Target, a TY-Chap N-terminal domain-containing protein from Actinomyces: MTSPSSDLPRLDEVVDLGSWSRFQPTLARFLDDAPSHLGNLTILLTAPAPVVTPQSLHQRWGLRSLLRRGPALAASQEVPGVVLTTRADGVEVDLPILDAAGAVLLAPQAQEELQALGWQQHTDVLARRLPDGASAAQAVARVLIEVLEVPHPADLDHLVTSMD

Starting binder, a nanobody of 119 residues: QVQLVESGGGLVQAGGTLKLSCAASGSIFRILVMAWYRQAPGKQRELVASILLSYSPDYADSVKGRFTISKDNAENTLYLRMNSLKPEDTAVYYCKAIFLSRSEADKYWGQGTQVTVSS

Predicted starting complex, target first:
Amino acid sequence: MTSPSSDLPRLDEVVDLGSWSRFQPTLARFLDDAPSHLGNLTILLTAPAPVVTPQSLHQRWGLRSLLRRGPALAASQEVPGVVLTTRADGVEVDLPILDAAGAVLLAPQAQEELQALGWQQHTDVLARRLPDGASAAQAVARVLIEVLEVPHPADLDHLVTSMD
Amino acid sequence: QVQLVESGGGLVQAGGTLKLSCAASGSIFRILVMAWYRQAPGKQRELVASILLSYSPDYADSVKGRFTISKDNAENTLYLRMNSLKPEDTAVYYCKAIFLSRSEADKYWGQGTQVTVSS
């Protein structure tokens, strides 16, 4: 039974967080089925811990320390996240590179890994459009496991919202 | 704390152009989505255009090809450029923002700006 936007389901009521193998197909089904009853949704999944450290940024640019040039890149104290948005023709999956203060959520190596997996950069966001819930859920699970190194889907914070 | 201030409305002849602005202030969180809605007299408020994470726009069918939404991140300002205006576009236009929050989505509305399109 669908309701006004204030009655959106919690993600763990409709997606199985018990294992990655259960997460992926249940997320796929939710992404395909929910728009017909709830309208287009935006889902935020966030990792349990930051994945960027000051050391990981400095390792990439260690040779430049002798030059003392440019503003220092700051590692974000926030956790990285994945934003899934249902559209009329599929699912958009976005990862912000920077937090609101301009600090780095995704190290350069993670950004390169995402681009190799098909994400494209638009200003400070890495984005990918997928044709259906199955392809989106597969891509999201792979990113969460391999790039964000989330050990278990139950470790995710999650939010379901809509524009109405 | 968070404030959205619209400007740029007015009276324009059919076929004309207006550019609406919505300045956002007071937020400590990254903007998830900003949007323009409109409400004509006697009608329900409707979504006109939205932009996800300041880069990915979406439009209502009735305005597609005529309106362009954009966001200037340096000024933290949302824009709606409205071309080929029709009398049917007459409405109060509202800015809405939803901020990226780990525990809940914070939703904020502006006060609205009147757009009147004369035939």
């Amino acid at each position: 039974m669908t309701s006004p936007s204030s009655d959106l389901p919690r993600l763990d009521e409709v997606v199985d967080l018990g294992s990655w193998s259960r997460f992926q197909p249940t997320l796929a089904r939710f992404l395909d089925d929910a728009p017909s009853h709830l309208g287009n949704l935006t889902i935020l999944l966030t990792a349990p811990a930051p994945v960027v450290t000051p050391q990981s940024l400095h390792q990439r640019w260690g040779l430049r320390s002798l030059l003392r040039r440019g503003p220092a890149l700051a590692a974000s104290q926030e956790v990285p996240g994945v934003v899934l948005t249902t559209r009329a023709d599929g699912v958009e999956v976005d990862l912000p590179i920077l937090d609101a203060a301009g600090a780095v959520l995704l190290a350069p190596q993670a950004q390169e890994e995402l681009q190799a997996l098909g994400w494209q950069q638009h200003t400070d966001v890495l984005a990918r459009r997928l044709p259906d819930g199955a392809s989106a859920a597969q891509a999201v699970a792979r990113v969460l496991i391999e790039v964000l190194e989330v050990p278990h889907p139950a470790d995710l914070d999650h939010l379901v919202t809509s524009m109405d | 704390q968070v404030q959205l201030v619209e400007s740029g409305g007015g009276l324009v002849q059919a076929g004309g152009t207006l550019k609406l602005s919505c300045a956002a202030s007071g937020s400590i969180f990254r903007i998830l989505v900003m949007a323009w809605y409109r409400q004509a007299p006697g009608k329900q408020r409707e979504l006109v255009a939205s932009i996800l994470l300041s880069y990915s726009p979406d439009y209502a069918d009735s305005v597609k090809g005529r309106f362009t939404i954009s966001k200037d991140n340096a000024e933290n300002t949302l824009y709606l450029r409205m071309n080929s205006l029709k009398p049917e576009d007459t409405a109060v236009y509202y800015c809405k923002a939803i901020f990226l929050s780990r525990s809940e989505a914070d939703k904020y509305w502006g006060q609205g700006t009147q757009v009147t399109v004369s035939s």

The site lies largely on the target's strands, including T42, L44, V83, T85, R87, E92, D94, P96, V125, R129 and T161, with loop residues such as S162, M163 and D164 at the end of the chain. At the start, the binder's CDR2 loop faces the polar patch around R87 and E92, while residues from CDR1, CDR3 and the framework gather around M163. Numbering runs sequentially along each chain and follows no antibody scheme.

Every structure and effect described here is computed by modelling the interface, and none is measured. Each mutant makes one change to the working design, the best binder so far, and is compared with it.

Problem: Can you tell me if L52V, in CDR2, compromises binding?

Solution: No, predicted binding is intact. The binder's L52 rests against target E92, whereas the shorter valine leans on target T85, and binder Y55 gains a hydrogen bond to target H122. One modest contact seems to replace another. The working design keeps leucine.

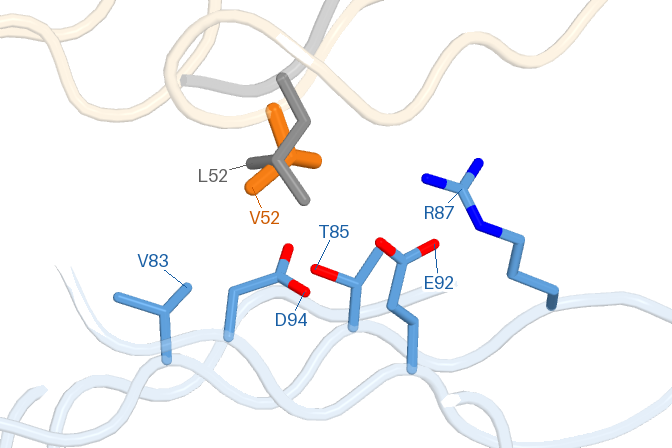
L52V beside target V83, T85, R87, E92 and D94, with the old side chain gray, the new one orange and the target's residues blue. Each close-up shows one of several predicted models, with close polar atoms joined by dashes; the text goes by what most predictions agree on, which may be fewer bonds.

Problem: Which label fits I98E, in CDR3: beneficial, detrimental or neutral?

Solution: Detrimental, by prediction. Binder I98 lies against target M163. Glutamate gives up that contact and hydrogen-bonds to target T161 instead. A charged group is costly to shield from water, and the new bond probably cannot repay the loss of a nonpolar partner for methionine. The change is dropped.

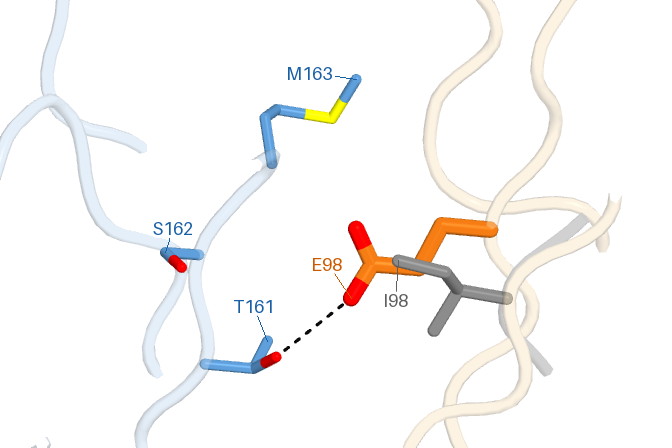
I98E with target T161, S162 and M163.

Problem: How would you describe the impact of V33Y, in CDR1, on binding?

Solution: Negative, most likely, according to the model. Tyrosine touches target M163 just as valine does, but the binder's framework residue Y37 loses both its packing and its backbone hydrogen bond with M163. Binder S56 also lets go of target R129. The large ring may crowd the space around the methionine, and valine stays.

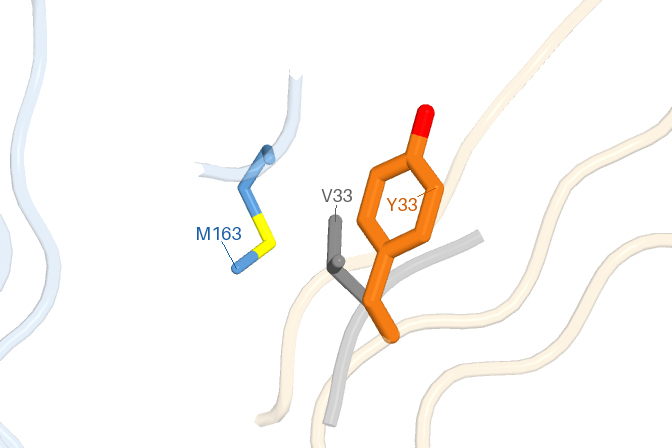
V33Y with target M163.

Problem: Does S56N, in CDR2, compromise binding?

Solution: Yes, binding is predicted to suffer. The binder's serine hydrogen-bonds to target R87, E92 and R129, while asparagine holds only E92. Binder Y37 and K96 also stop packing against target M163. A small hydroxyl may fit among these charged side chains better than a longer amide does, so serine is retained.

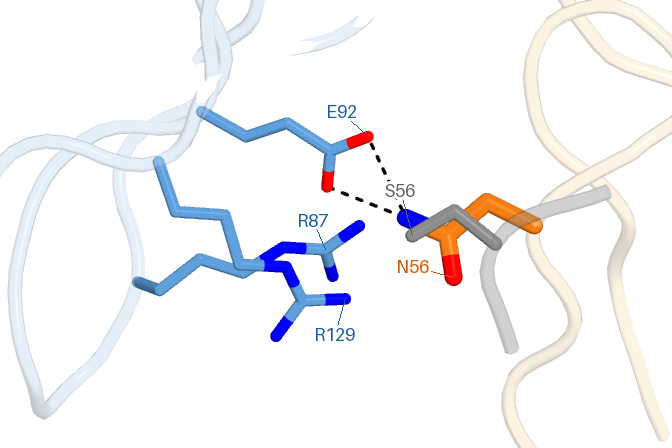
S56N with target R87, E92 and R129.

Problem: Would you call I28D, in CDR1, beneficial, detrimental or neutral?

Solution: Neutral, as modelled. The binder's isoleucine only grazes target A100, and aspartate finds no lasting partner. Even a switch from nonpolar to charged seems to matter little at the rim of the interface. The working design is unchanged.

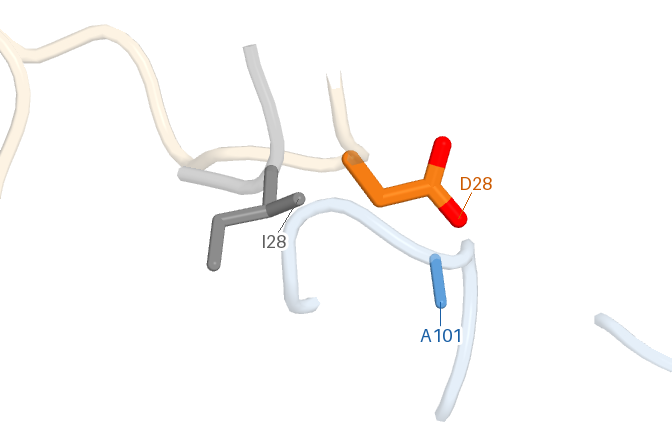
I28D with target A101.

Problem: What impact does D58E, in CDR2, have on binding?

Solution: A negligible one, most likely, in the prediction. Binder D58 forms a salt bridge with target R87. Glutamate preserves the bridge and also lays its longer side chain against the arginine. Either acid apparently supplies the complementary charge, and aspartate remains.

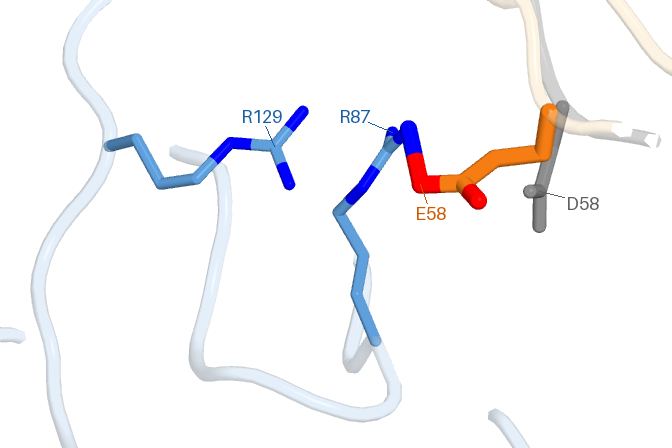
D58E with target R87 and R129.

Problem: Can you tell me if L52A, in CDR2, compromises binding?

Solution: No, computed binding holds about level. Alanine just brushes target E92, where leucine makes fuller contact, and binder A105 picks up target L159 elsewhere. Together with the valine mutant, this suggests that binder position 52 depends little on side-chain size. Leucine stays.

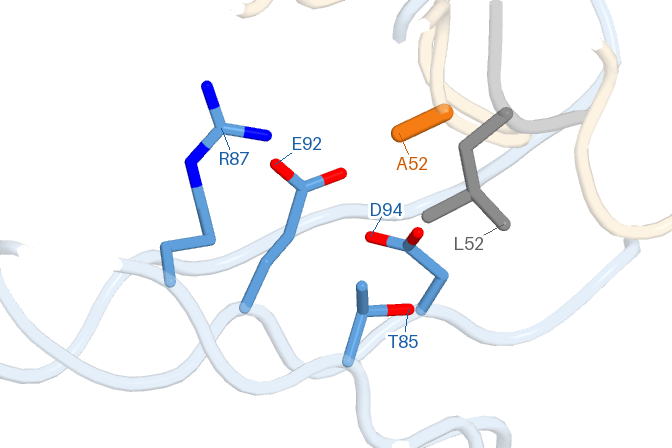
L52A with target T85, R87, E92 and D94.

Problem: Choose one label for K96V, in CDR3: is it beneficial, detrimental or neutral?

Solution: Detrimental, and the predicted loss is large. Binder K96 both lies along target M163 and hydrogen-bonds to its backbone. With valine, the model cannot place the binder reliably, so there are no new contacts to read. Lysine's long carbon chain and terminal amine plausibly do a double job that a short, nonpolar residue cannot. The change is rejected.

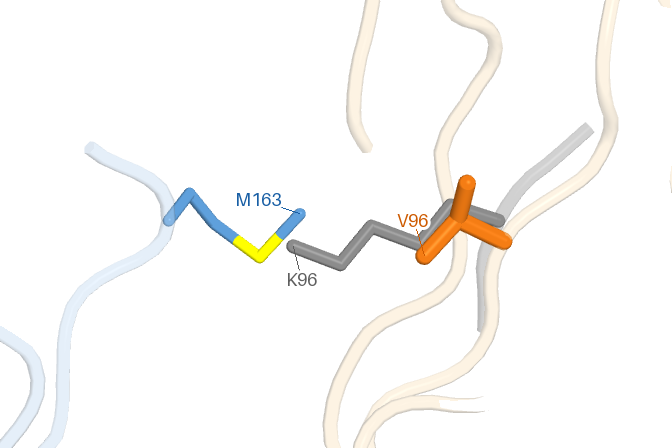
K96V with target M163.

Problem: How would you describe the impact of S103P, in CDR3?

Solution: Negligible, most likely, for predicted binding. The binder's serine skims target L159, and proline makes no persistent contact. Proline restricts the backbone, but this peripheral part of the loop appears to tolerate that. The working design keeps serine.

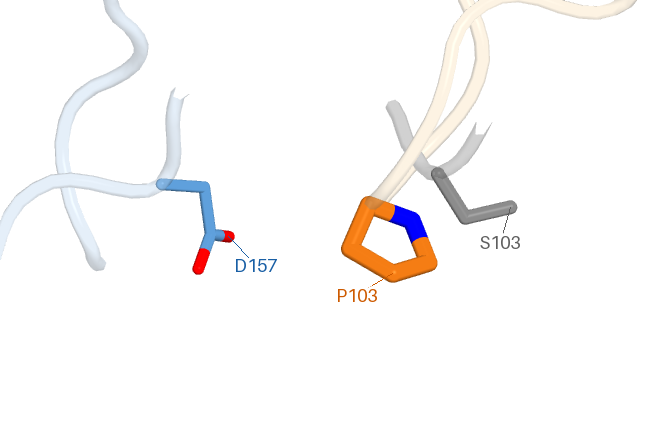
S103P with target D157.

Problem: Does I98Y, in CDR3, compromise binding?

Solution: Yes, predicted binding is severely compromised. The binder's isoleucine sits against target M163, whereas the tyrosine mutant yields no trustworthy arrangement of the complex. Contacts therefore cannot show the cause, though a broad, rigid ring may be too much for this space. Tyrosine is not adopted.

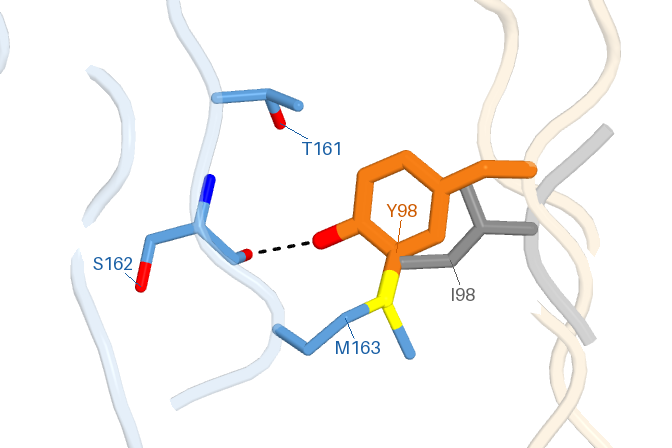
I98Y with target T161, S162 and M163.

Problem: Which label fits R102K, in CDR3: beneficial, detrimental or neutral?

Solution: Beneficial, by prediction. Neither arginine nor lysine at this binder position touches the target consistently, and both are positively charged. Binder Y37 even loses its hydrogen bond and packing with target M163, so those contacts are apparently dispensable. The contacts do not explain the gain. R102K enters the working design.

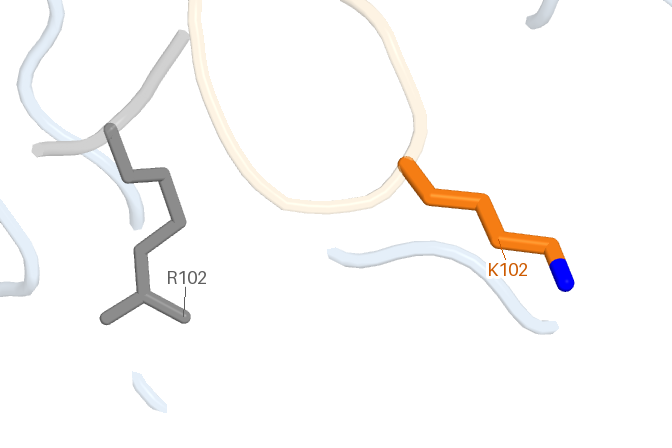
R102K, with the old binder laid onto the new pose and no target residue near enough to draw.

Problem: What impact does P57T, in CDR2, have on binding?

Solution: A positive one, most likely, according to the model. The binder's proline makes only glancing contact with target R87, while threonine forms a backbone hydrogen bond to it. Replacing proline frees the backbone and restores its NH group, which may let the loop meet the arginine more favorably. The gain comes although binder L53 loses contact with target V83 and D94, and binder D58 stops packing against R87. P57T is carried forward alongside R102K.

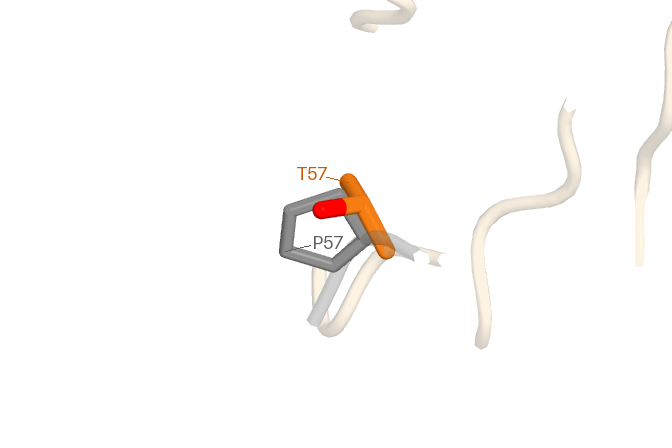
P57T, with no target residue near enough to draw.

Problem: Can you tell me if I98L, in CDR3, compromises binding?

Solution: It doesn't; it strengthens predicted binding. In the working design, binder I98 now touches target T161, S162 and M163. Leucine keeps these and also reaches target T42. The two residues are equal in size, but leucine branches farther from the backbone, which may suit the space better. Binder A105 loses target L159 and binder K107 loses a hydrogen bond to the backbone of target S162, yet the balance is favorable. I98L joins the working design.

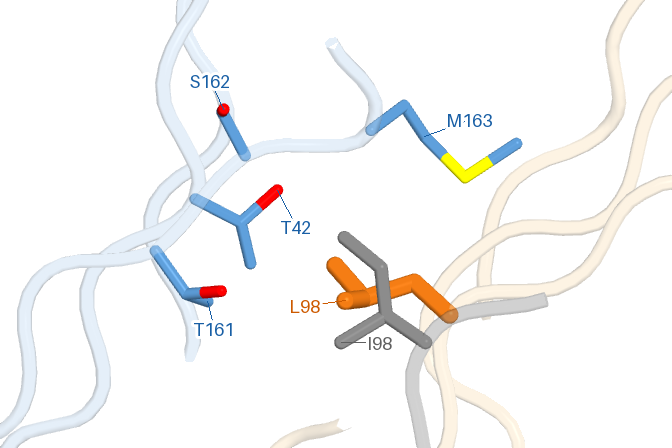
I98L with target T42, T161, S162 and M163.

Problem: Would you call L53I, in CDR2, beneficial, detrimental or neutral?

Solution: Neutral, as modelled. Binder L53 rests on target P96 and V125. Isoleucine retains V125 and trades P96 for V83 and D94. This largely nonpolar patch seems to accept either shape, and the working design keeps leucine.

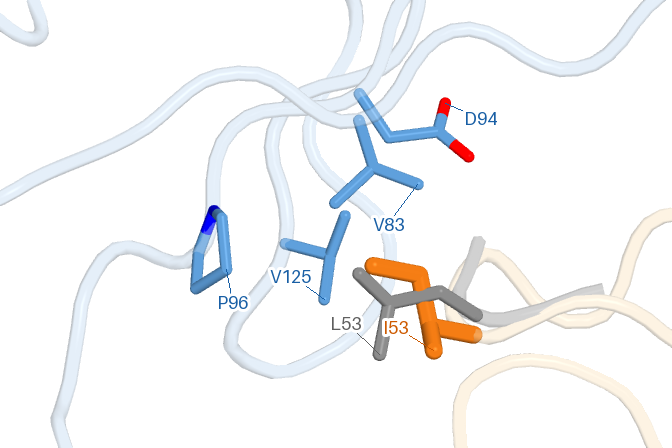
L53I with target V83, D94, P96 and V125.

Problem: How would you describe the impact of E104D, in CDR3?

Solution: Negligible, most likely, for computed binding. Both acids at this binder position only brush target L159. The charge is preserved, and shortening the side chain seems to remove nothing of value. Glutamate remains.

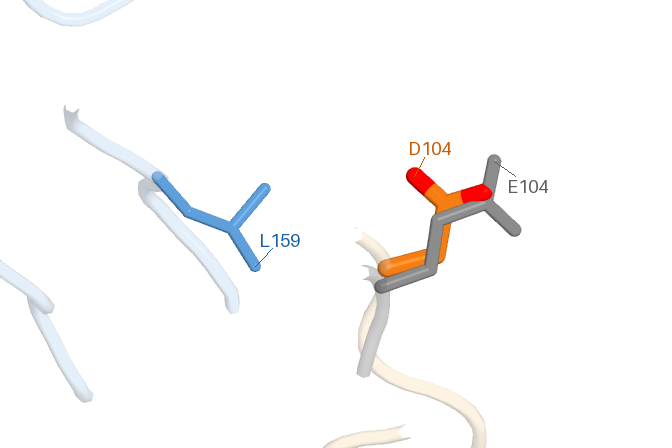
E104D with target L159.

Problem: Does S101R, in CDR3, compromise binding?

Solution: No, binding is expected to stay intact. The binder's serine has no stable partner on the target, and arginine finds none despite its length and charge. The side chain probably stays in solvent. The change is not carried forward.

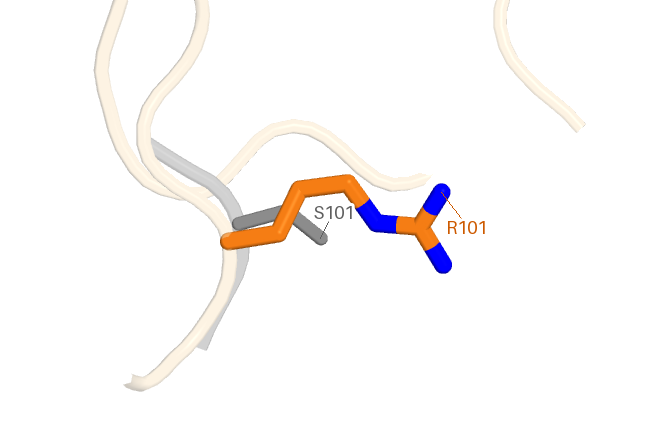
S101R, with no target residue near enough to draw.

Problem: Choose one label for L98F, in CDR3: is it beneficial, detrimental or neutral?

Solution: Detrimental, with a steep predicted fall. Phenylalanine keeps target T161 and M163 but loses leucine's contacts with T42 and S162. Binder K96 also loses its packing and backbone hydrogen bond with M163, and binder A105 shifts from target T161 to L159. Binder Y37 regains its bond to the M163 backbone, without rescuing the mutant. Since tyrosine also fares badly here, the ring itself is the likely trouble. Leucine stays.

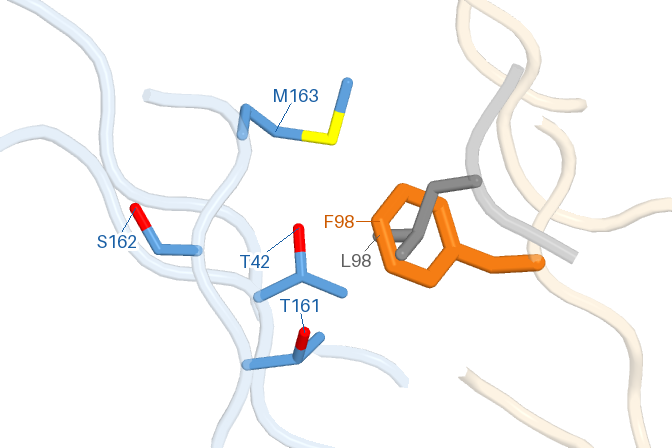
L98F with target T42, T161, S162 and M163.

Problem: What impact does V33A, in CDR1, have on binding?

Solution: A negligible one, most likely, in the prediction. Alanine still touches target M163, as the binder's valine does. Set beside the tyrosine mutant, this suggests that the position tolerates shrinking more readily than added bulk. The working design keeps valine.

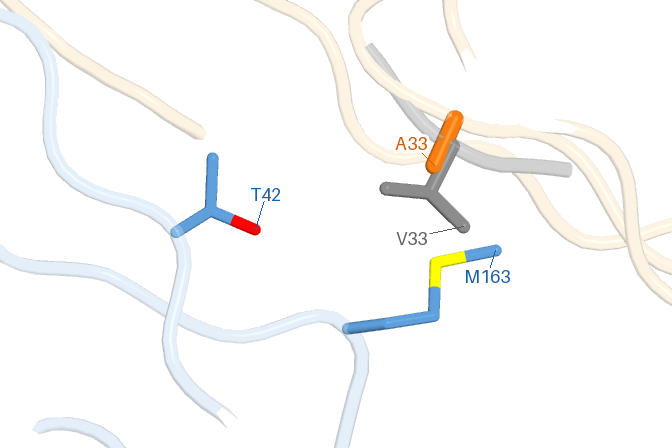
V33A with target T42 and M163.

The best design overall carries P57T, I98L and R102K. It is predicted to bind far better than the starting nanobody, and its interface is modelled with confidence.

Final binder: QVQLVESGGGLVQAGGTLKLSCAASGSIFRILVMAWYRQAPGKQRELVASILLSYSTDYADSVKGRFTISKDNAENTLYLRMNSLKPEDTAVYYCKALFLSKSEADKYWGQGTQVTVSS

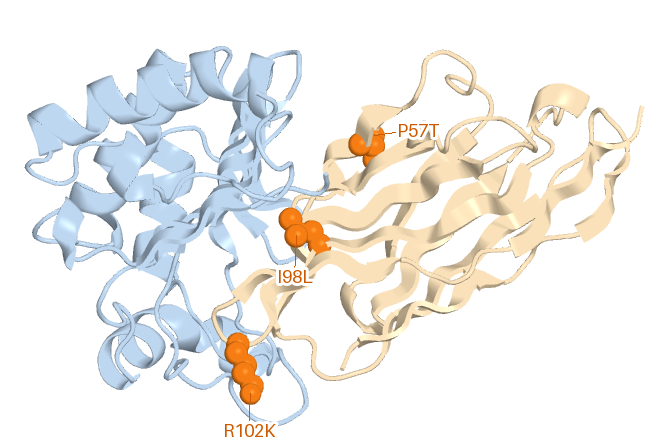
The whole final complex, with the target pale blue, the binder pale orange and the side chains that differ from the start as orange spheres.

The predictions favor, above all, a close fit around the target's T161, S162 and M163. Binder position 98 does best with leucine, a nonpolar, nonaromatic side chain that also reaches target T42. Position 96 favors lysine over valine, apparently because it can both pack against M163 and bond to its backbone. Position 33 suits a small nonpolar residue such as valine or alanine.

At the target's polar patch, the predictions favor serine at binder position 56, which in the final design bonds to E92, and threonine at 57, whose backbone bonds to R87. Binder position 53 can cover target V125 with leucine or isoleucine. Positions 28, 52, 58, 101, 103 and 104 tolerate the changes tried without a clear gain, and lysine is preferred to arginine at 102 for reasons the contacts leave open.

The changes to avoid in the binder, by these same predictions, are an aromatic ring or glutamate at 98, valine at 96, tyrosine at 33 and asparagine at 56. Each of them disturbs the modelled contacts around target M163 or leaves the complex without a reliable pose.